The target, bacterial archaemetzincin, had the sequence: MSLIKAKIVIVPLGEVDMAMVNRLAGSLGNIFNRGVDILKGMRMPPEAYSETRSQYYARVILTKLERVKANSRETVIGVCEEDLYLPKEHFVLGYADDLAGTAVVSLFHFRSEFYGLPEDDSKVYPRLYKEVIRQMATLYAVKPCQNPSCINYDSDDMIDIDNKGTRLCDICLRQLQQVHAV

The starting design, a 71-residue minibinder, had the sequence: MSEAERERRRRHRRLQRQLDAIVNGGADPAEKRRQLIPVFRELFKLYYDSPTPDHLAQVQALIGALERANQ

Co-folded model of the target and the binder:
Amino acid sequence: MSLIKAKIVIVPLGEVDMAMVNRLAGSLGNIFNRGVDILKGMRMPPEAYSETRSQYYARVILTKLERVKANSRETVIGVCEEDLYLPKEHFVLGYADDLAGTAVVSLFHFRSEFYGLPEDDSKVYPRLYKEVIRQMATLYAVKPCQNPSCINYDSDDMIDIDNKGTRLCDICLRQLQQVHAV
Amino acid sequence: MSEAERERRRRHRRLQRQLDAIVNGGADPAEKRRQLIPVFRELFKLYYDSPTPDHLAQVQALIGALERANQ
Repeated sequence: MSLIKAKIVIVPLGEVDMAMVNRLAGSLGNIFNRGVDILKGMRMPPEAYSETRSQYYARVILTKLERVKANSRETVIGVCEEDLYLPKEHFVLGYADDLAGTAVVSLFHFRSEFYGLPEDDSKVYPRLYKEVIRQMATLYAVKPCQNPSCINYDSDDMIDIDNKGTRLCDICLRQLQQVHAV
Repeated sequence: MSEAERERRRRHRRLQRQLDAIVNGGADPAEKRRQLIPVFRELFKLYYDSPTPDHLAQVQALIGALERANQ
């Protein structure tokens, strides 16, 4: 038992903008009322790469992230630039394993240049923030939300991300507060 | 060519016709946006099923149309 809530650990995977990672750490600390550590980072695991898909397998990434936990109560979130997949999915924006306390989020779909648009850094962090909060909610046992205005909406692509809001709805907030009360 | 490749080509042509019809149609920007979203999702799946430059270009053209409709 600890008098202090277990930390959130952010792991940059590959070449990720550290100014953005630092901003994310501040936001997560405020929302979840937890200490946040940023690790030195690690390379994208080459064994996660699928040549036929040109994508990284999210579950292998989560296996690597589990190894960085200092204890079983920490939650770990990886941030990467590379495109991610799960079997039977064309891609995922992020993926969480709530039993392991690990998640990963990809910036690949959040960059305007992927879509042939001019680079627009101002859109990247808001999209990252929304997807990270959705994955963190899963790690804290908040169920996927079907309200398309809630930040925890079960968003599947960049369109869903851009359309949803920046705050938890009352239902999701109550679920999260139950976890915090413990 | 395989049956899967023939099906993907039929999907590509159908989705291109849908995109052109919406873009060239008379609906206001908000309605065009609503009509374009399902087409985008199908084109995105097609790109991941067969990641060719033509399929990527089609996704990119549709995103341009969505941005114009969003104002």

The site centred on an aromatic patch formed by target F91, H109, F114 and Y115, with L117 and I159 extending the nonpolar surface. Polar and charged target residues, including D83, H90, K123, D157, D160 and N163, offered hydrogen bonds and salt bridges. Helix 2 of the binder made most of the contacts, while helix 3 lay against the target stretch from F114 to L117 and reached K123.

Nothing was measured experimentally; all structures and effects on binding were computational predictions. Each mutation was made in the binder, on the running best.

## Trial 1: L56->F

Binder L56, in helix 3, only grazed target F114. Replacing it with phenylalanine was predicted to be very harmful, and the starting design remained the running best. The variant could not be placed reliably on the target, so its contacts were unknown. The larger, rigid ring may have crowded the interface or the binder's own helices.

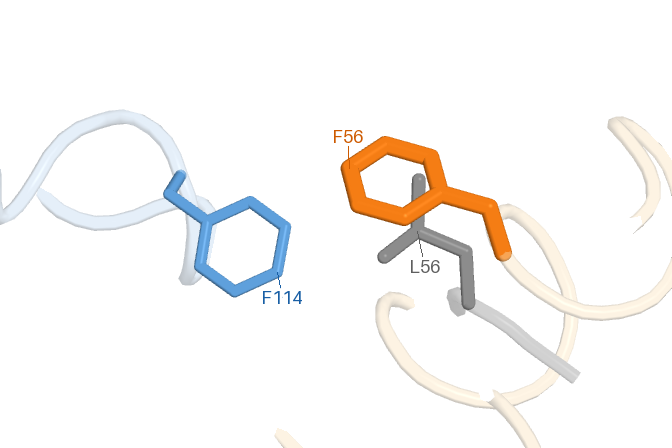
L56->F overlaid on the earlier design's pose near target F114, with the old side chain gray, the new one orange and target residues blue. Here and below, any dashes link polar atoms that lie close in one sampled model; the description keeps to bonds found in a majority of the models.

## Trial 2: E67->Y

In helix 3, E67 rested against target L117 and formed a salt bridge with K123. Tyrosine was computed to be about neutral and was not kept. It retained the L117 contact without the salt bridge, suggesting that the charge pair contributed little or that the ring compensated for it.

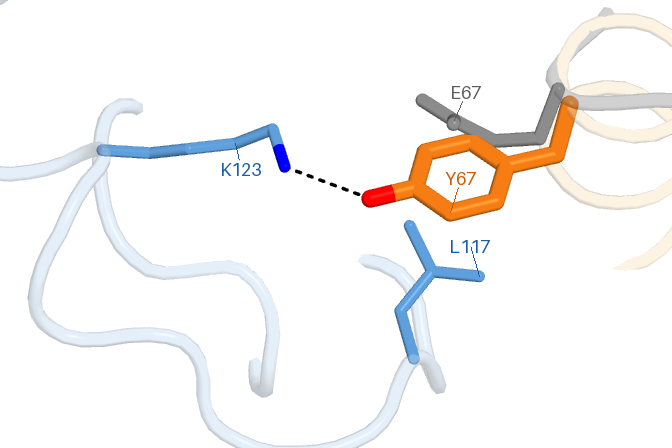
E67->Y beside target L117 and K123.

## Trial 3: D49->T

D49, in helix 2, was hydrogen-bonded to target H90. The threonine variant was inferior by the score and was set aside. No dependable model of its complex emerged, but threonine's short, neutral side chain was probably a poor substitute for a carboxylate as the histidine's partner.

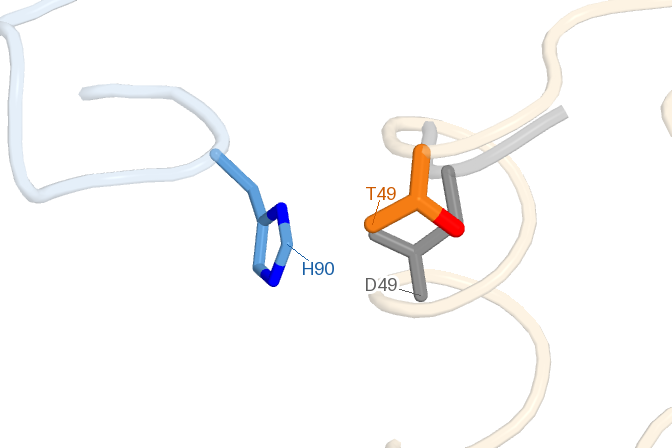
D49->T with target H90.

## Trial 4: I63->A

I63, in helix 3, lay against target Y115 and L117. Trimming it to alanine was predicted to be very helpful, and this variant became the running best. A63 still touched Y115 but no longer reached L117. The branched isoleucine may have been too bulky for the helix to settle against the target, and alanine's strong helical preference may also have contributed.

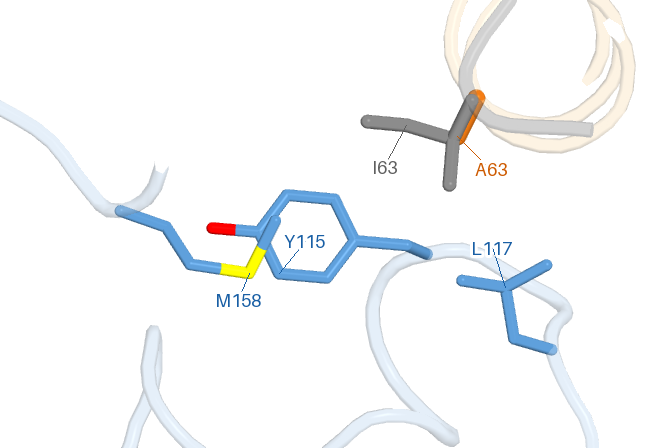
I63->A among target Y115, L117 and M158.

## Trial 5: K45->Q

The helix 2 residue K45 leaned on target H90. Glutamine in its place was expected to hurt, so lysine stayed. Q45 also touched H90, and the contacts therefore did not explain the difference. Loss of the positive charge was one possible cause.

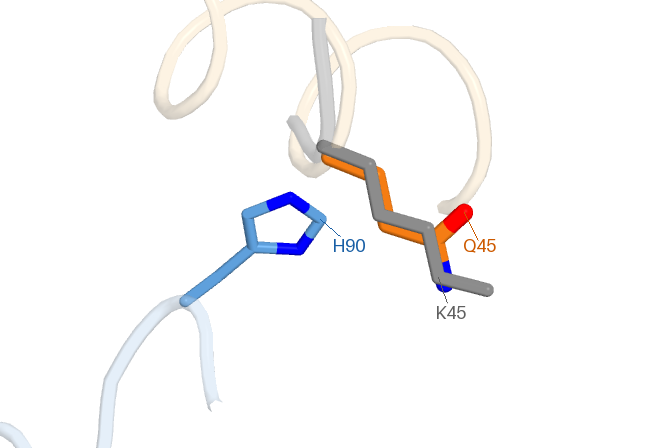
K45->Q next to target H90.

## Trial 6: I37->L

I37, in helix 2, made a nonpolar contact with target I159. Its isomer leucine was computed to be unfavorable and was dropped. L37 reached the same partner, so the cause was not evident, although moving the side-chain branch may have loosened the fit.

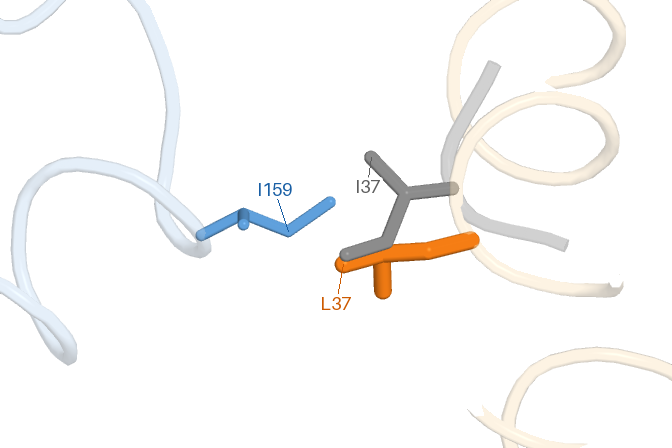
I37->L beside target I159.

## Trial 7: R41->N

From helix 2, R41 formed salt bridges with target D157 and D160. The asparagine variant was far inferior by the score, and arginine was retained. The variant's position on the target was uncertain. Being short and uncharged, asparagine could not reproduce those salt bridges, which probably helped anchor the helix.

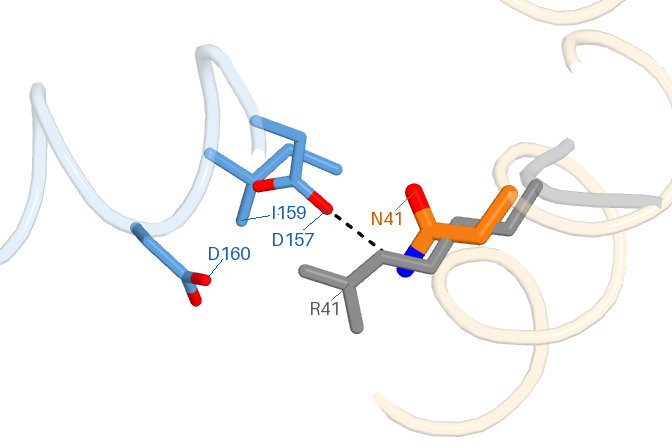
R41->N with target D157, I159 and D160.

## Trial 8: Y48->G

Y48, in helix 2, nestled among target Q55, D83, H90, F91 and H109, hydrogen-bonding to D83 and H109. Mutation to glycine was predicted to be very harmful and was not carried forward. No reliable arrangement of the complex was found. Removing the side chain presumably cost both the ring's packing and the hydroxyl's hydrogen bonds, and glycine may also have weakened the helix.

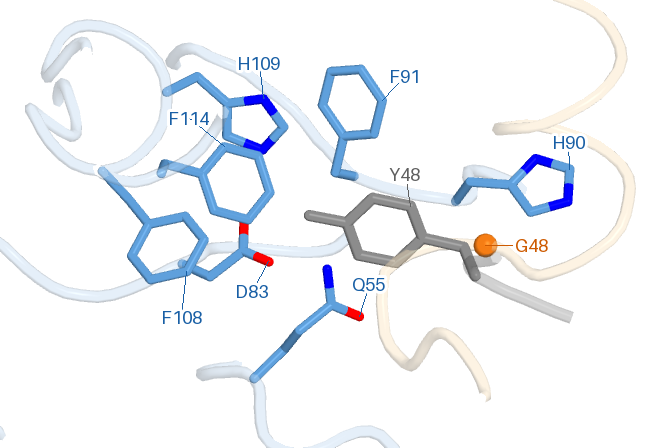
Y48->G overlaid on the earlier design's pose, among target Q55, D83, H90, F91, F108, H109 and F114.

## Trial 9: F44->L

F44, in helix 2, sat against the target's aromatic patch of F91, H109, F114 and Y115. Leucine was computed to be favorable and joined A63 in the running best. L44 touched only F91 and F114, while binder Y47 gained a contact with target F114. The smaller side chain may have let the neighbouring helical turn settle onto the patch while keeping the position hydrophobic.

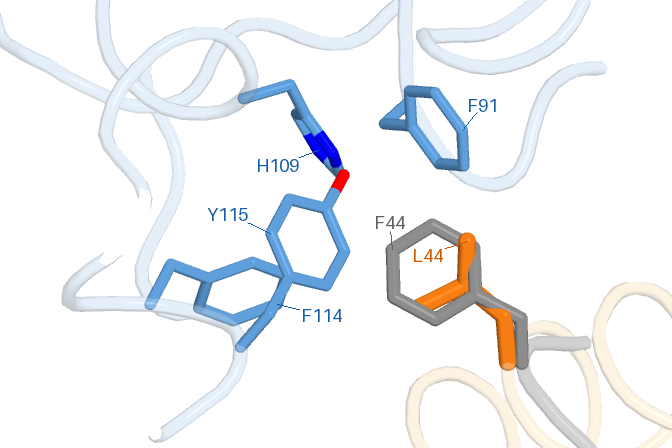
F44->L facing target F91, H109, F114 and Y115.

## Trial 10: D49->E

Binder D49, the hydrogen-bond partner of target H90, was lengthened to glutamate. The mutation was predicted to be harmless but brought no clear gain, so aspartate stayed. E49 kept the hydrogen bond and also rested against H90. Together with the threonine result, this suggested that the carboxylate mattered more than its exact reach.

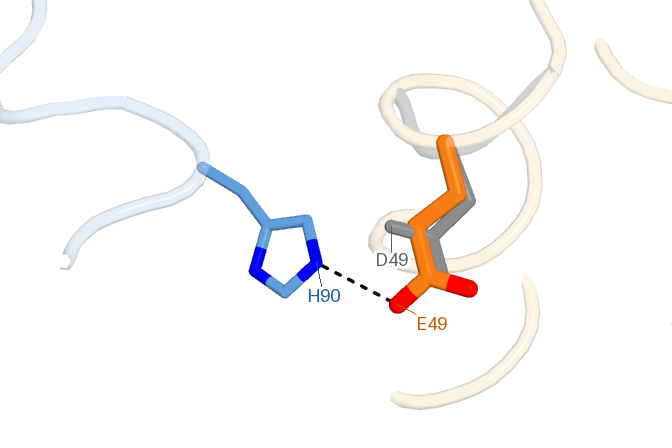
D49->E next to target H90.

## Trial 11: A63->E

Binder A63 touched only Y115 on the target. Glutamate here was expected to hurt, and alanine was kept. E63 contacted both Y115 and L117, as isoleucine had. Both larger residues thus fared worse than alanine, consistent with limited room, and glutamate may also have paid for placing a charge against a nonpolar surface.

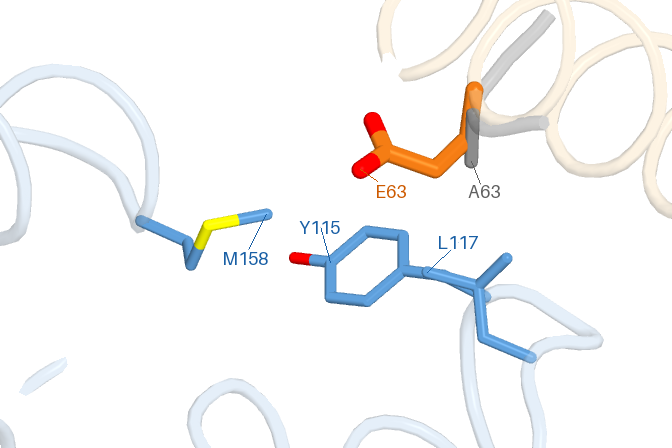
A63->E among target Y115, L117 and M158.

## Trial 12: L44->A

Binder L44, in contact with target F91 and F114, was shortened to alanine. The result was inferior by the score, leaving leucine in place. A44 made no consistent contact with the target. The position appeared to suit an intermediate size, long enough to reach the aromatic patch but less bulky than phenylalanine.

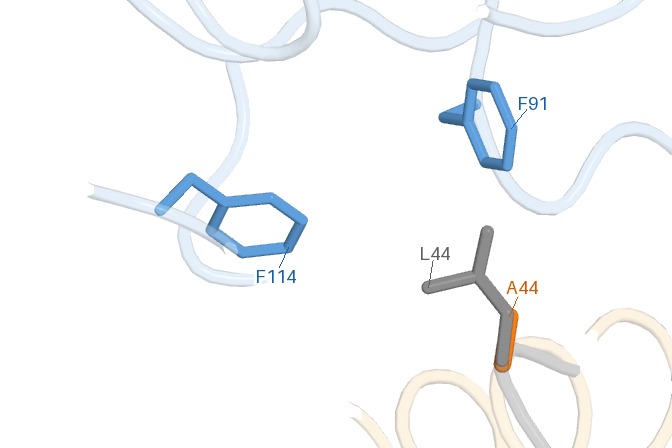
L44->A facing target F91 and F114.

## Trial 13: K45->R

Binder K45, lying against target H90, was exchanged for arginine. The two were about level by the score, and the running best was unchanged. R45 kept the contact and added a backbone hydrogen bond with H90. Since arginine was tolerated and glutamine was not, a long, positively charged side chain seemed to be the useful feature.

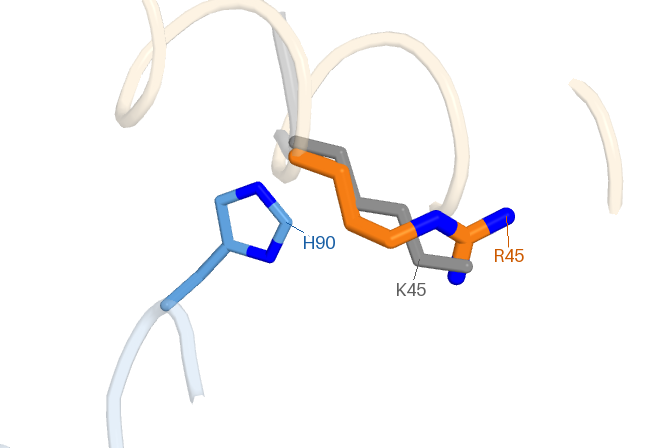
K45->R with target H90.

## Trial 14: Q60->I

Q60, in helix 3, hydrogen-bonded to the backbone of target F114 and lay along Y115 and G116. Isoleucine was computed to be strongly unfavorable and was rejected. I60 still touched Y115 and G116, but the hydrogen bond disappeared, as did the contact between binder Y47 and target F114. The glutamine amide probably aligned the binder on this stretch in a way that nonpolar contact alone could not.

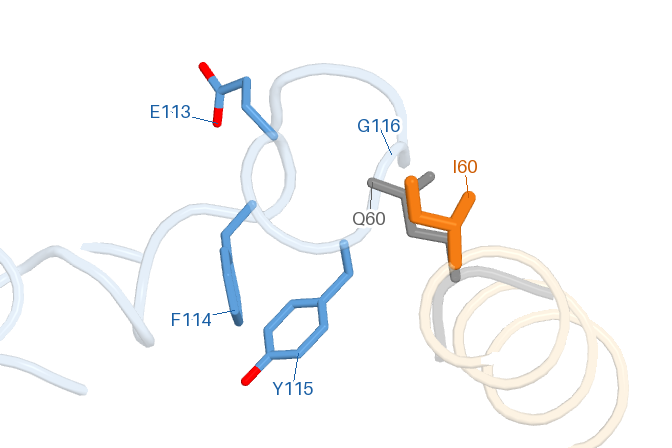
Q60->I along target E113, F114, Y115 and G116.

## Trial 15: R33->Y

R33, in helix 2, had hydrogen-bonded to target N163 in the starting design but only brushed it in the running best. Tyrosine was expected to make little difference and was not adopted. Y33 skimmed target I159 and N163, probably too lightly for its ring to add useful packing.

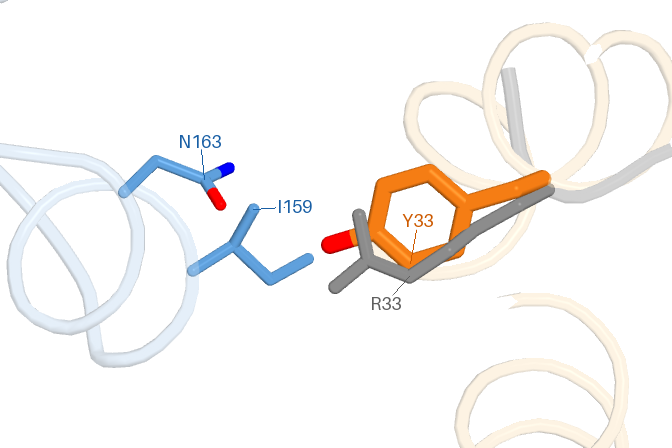
R33->Y near target I159 and N163.

## Trial 16: A27->G

A27 lay in a binder loop and had no persistent contact with the target. Glycine was predicted to be harmless, though no improvement, and alanine remained. G27 likewise stayed clear of the target, and the loop presumably accommodated the extra flexibility.

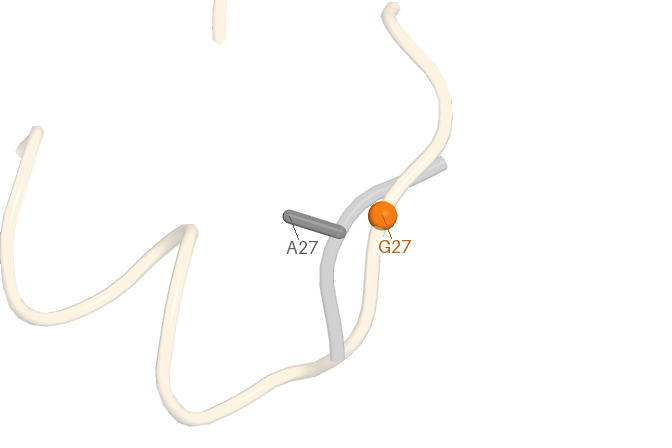
A27->G, with no target residue close enough to be drawn.

## Trial 17: L43->A

L43 belonged to helix 2 but did not consistently touch the target. The alanine variant was superior by the score and became the running best. A43 made no lasting contact either, so the interface contacts did not explain the gain. An indirect effect on how the binder's helices packed together was possible.

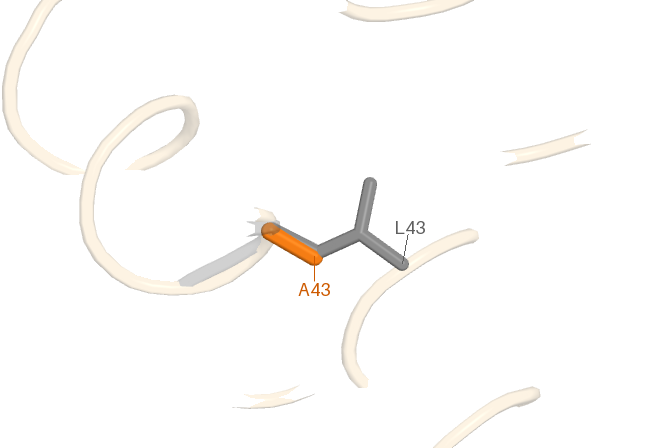
L43->A, with no target residue near enough to appear.

## Trial 18: R33->E

Binder R33, now in glancing contact with target I159 and N163, was changed to glutamate. This charge reversal was computed to be about neutral, and arginine was left in place. E33 had no regular target partner. The similar results for arginine, tyrosine and glutamate suggested that this position contributed little.

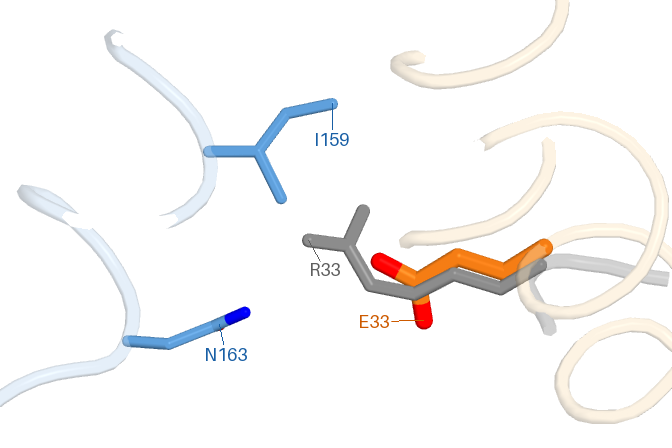
R33->E near target I159 and N163.

## The final design and the target's preferences

The overall best design carried L43->A, F44->L and I63->A. It was far superior to the start by the score, and its interface was predicted with confidence.

Its sequence was: MSEAERERRRRHRRLQRQLDAIVNGGADPAEKRRQLIPVFREALKLYYDSPTPDHLAQVQALAGALERANQ

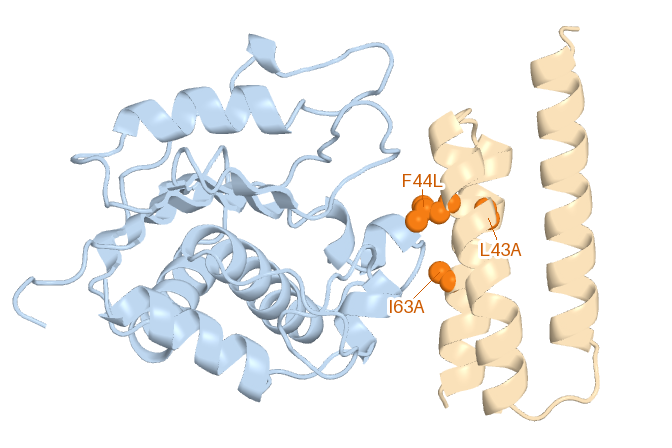
The whole final complex, with the target pale blue, the binder pale orange and side chains that differ from the start as orange spheres.

The predictions favored an interface carried by three binder residues with specific polar contacts: R41 paired with target D157 and D160, Y48 hydrogen-bonded to target D83 and H109, and Q60 bonded to the backbone of target F114. Beside target H90, they preferred a carboxylate at binder position 49 and a long, positive side chain at 45.

On the nonpolar surface, they favored fit over bulk: isoleucine at 37 against target I159, leucine at 44 against target F91 and F114, and alanine at 63 against target Y115. Binder F40 and Y47 also covered this surface but were never varied. Alanine was preferred to leucine at 43, while positions 27, 33 and 67 tolerated the substitutions tried.

By these predictions, the changes to avoid were those that removed the salt bridges or hydrogen bonds of binder positions 41, 48 and 60, or the charge at 45 or 49. The same held for larger residues at 63, phenylalanine at 56, leucine at 37, and a side chain at 44 too short to reach the aromatic patch.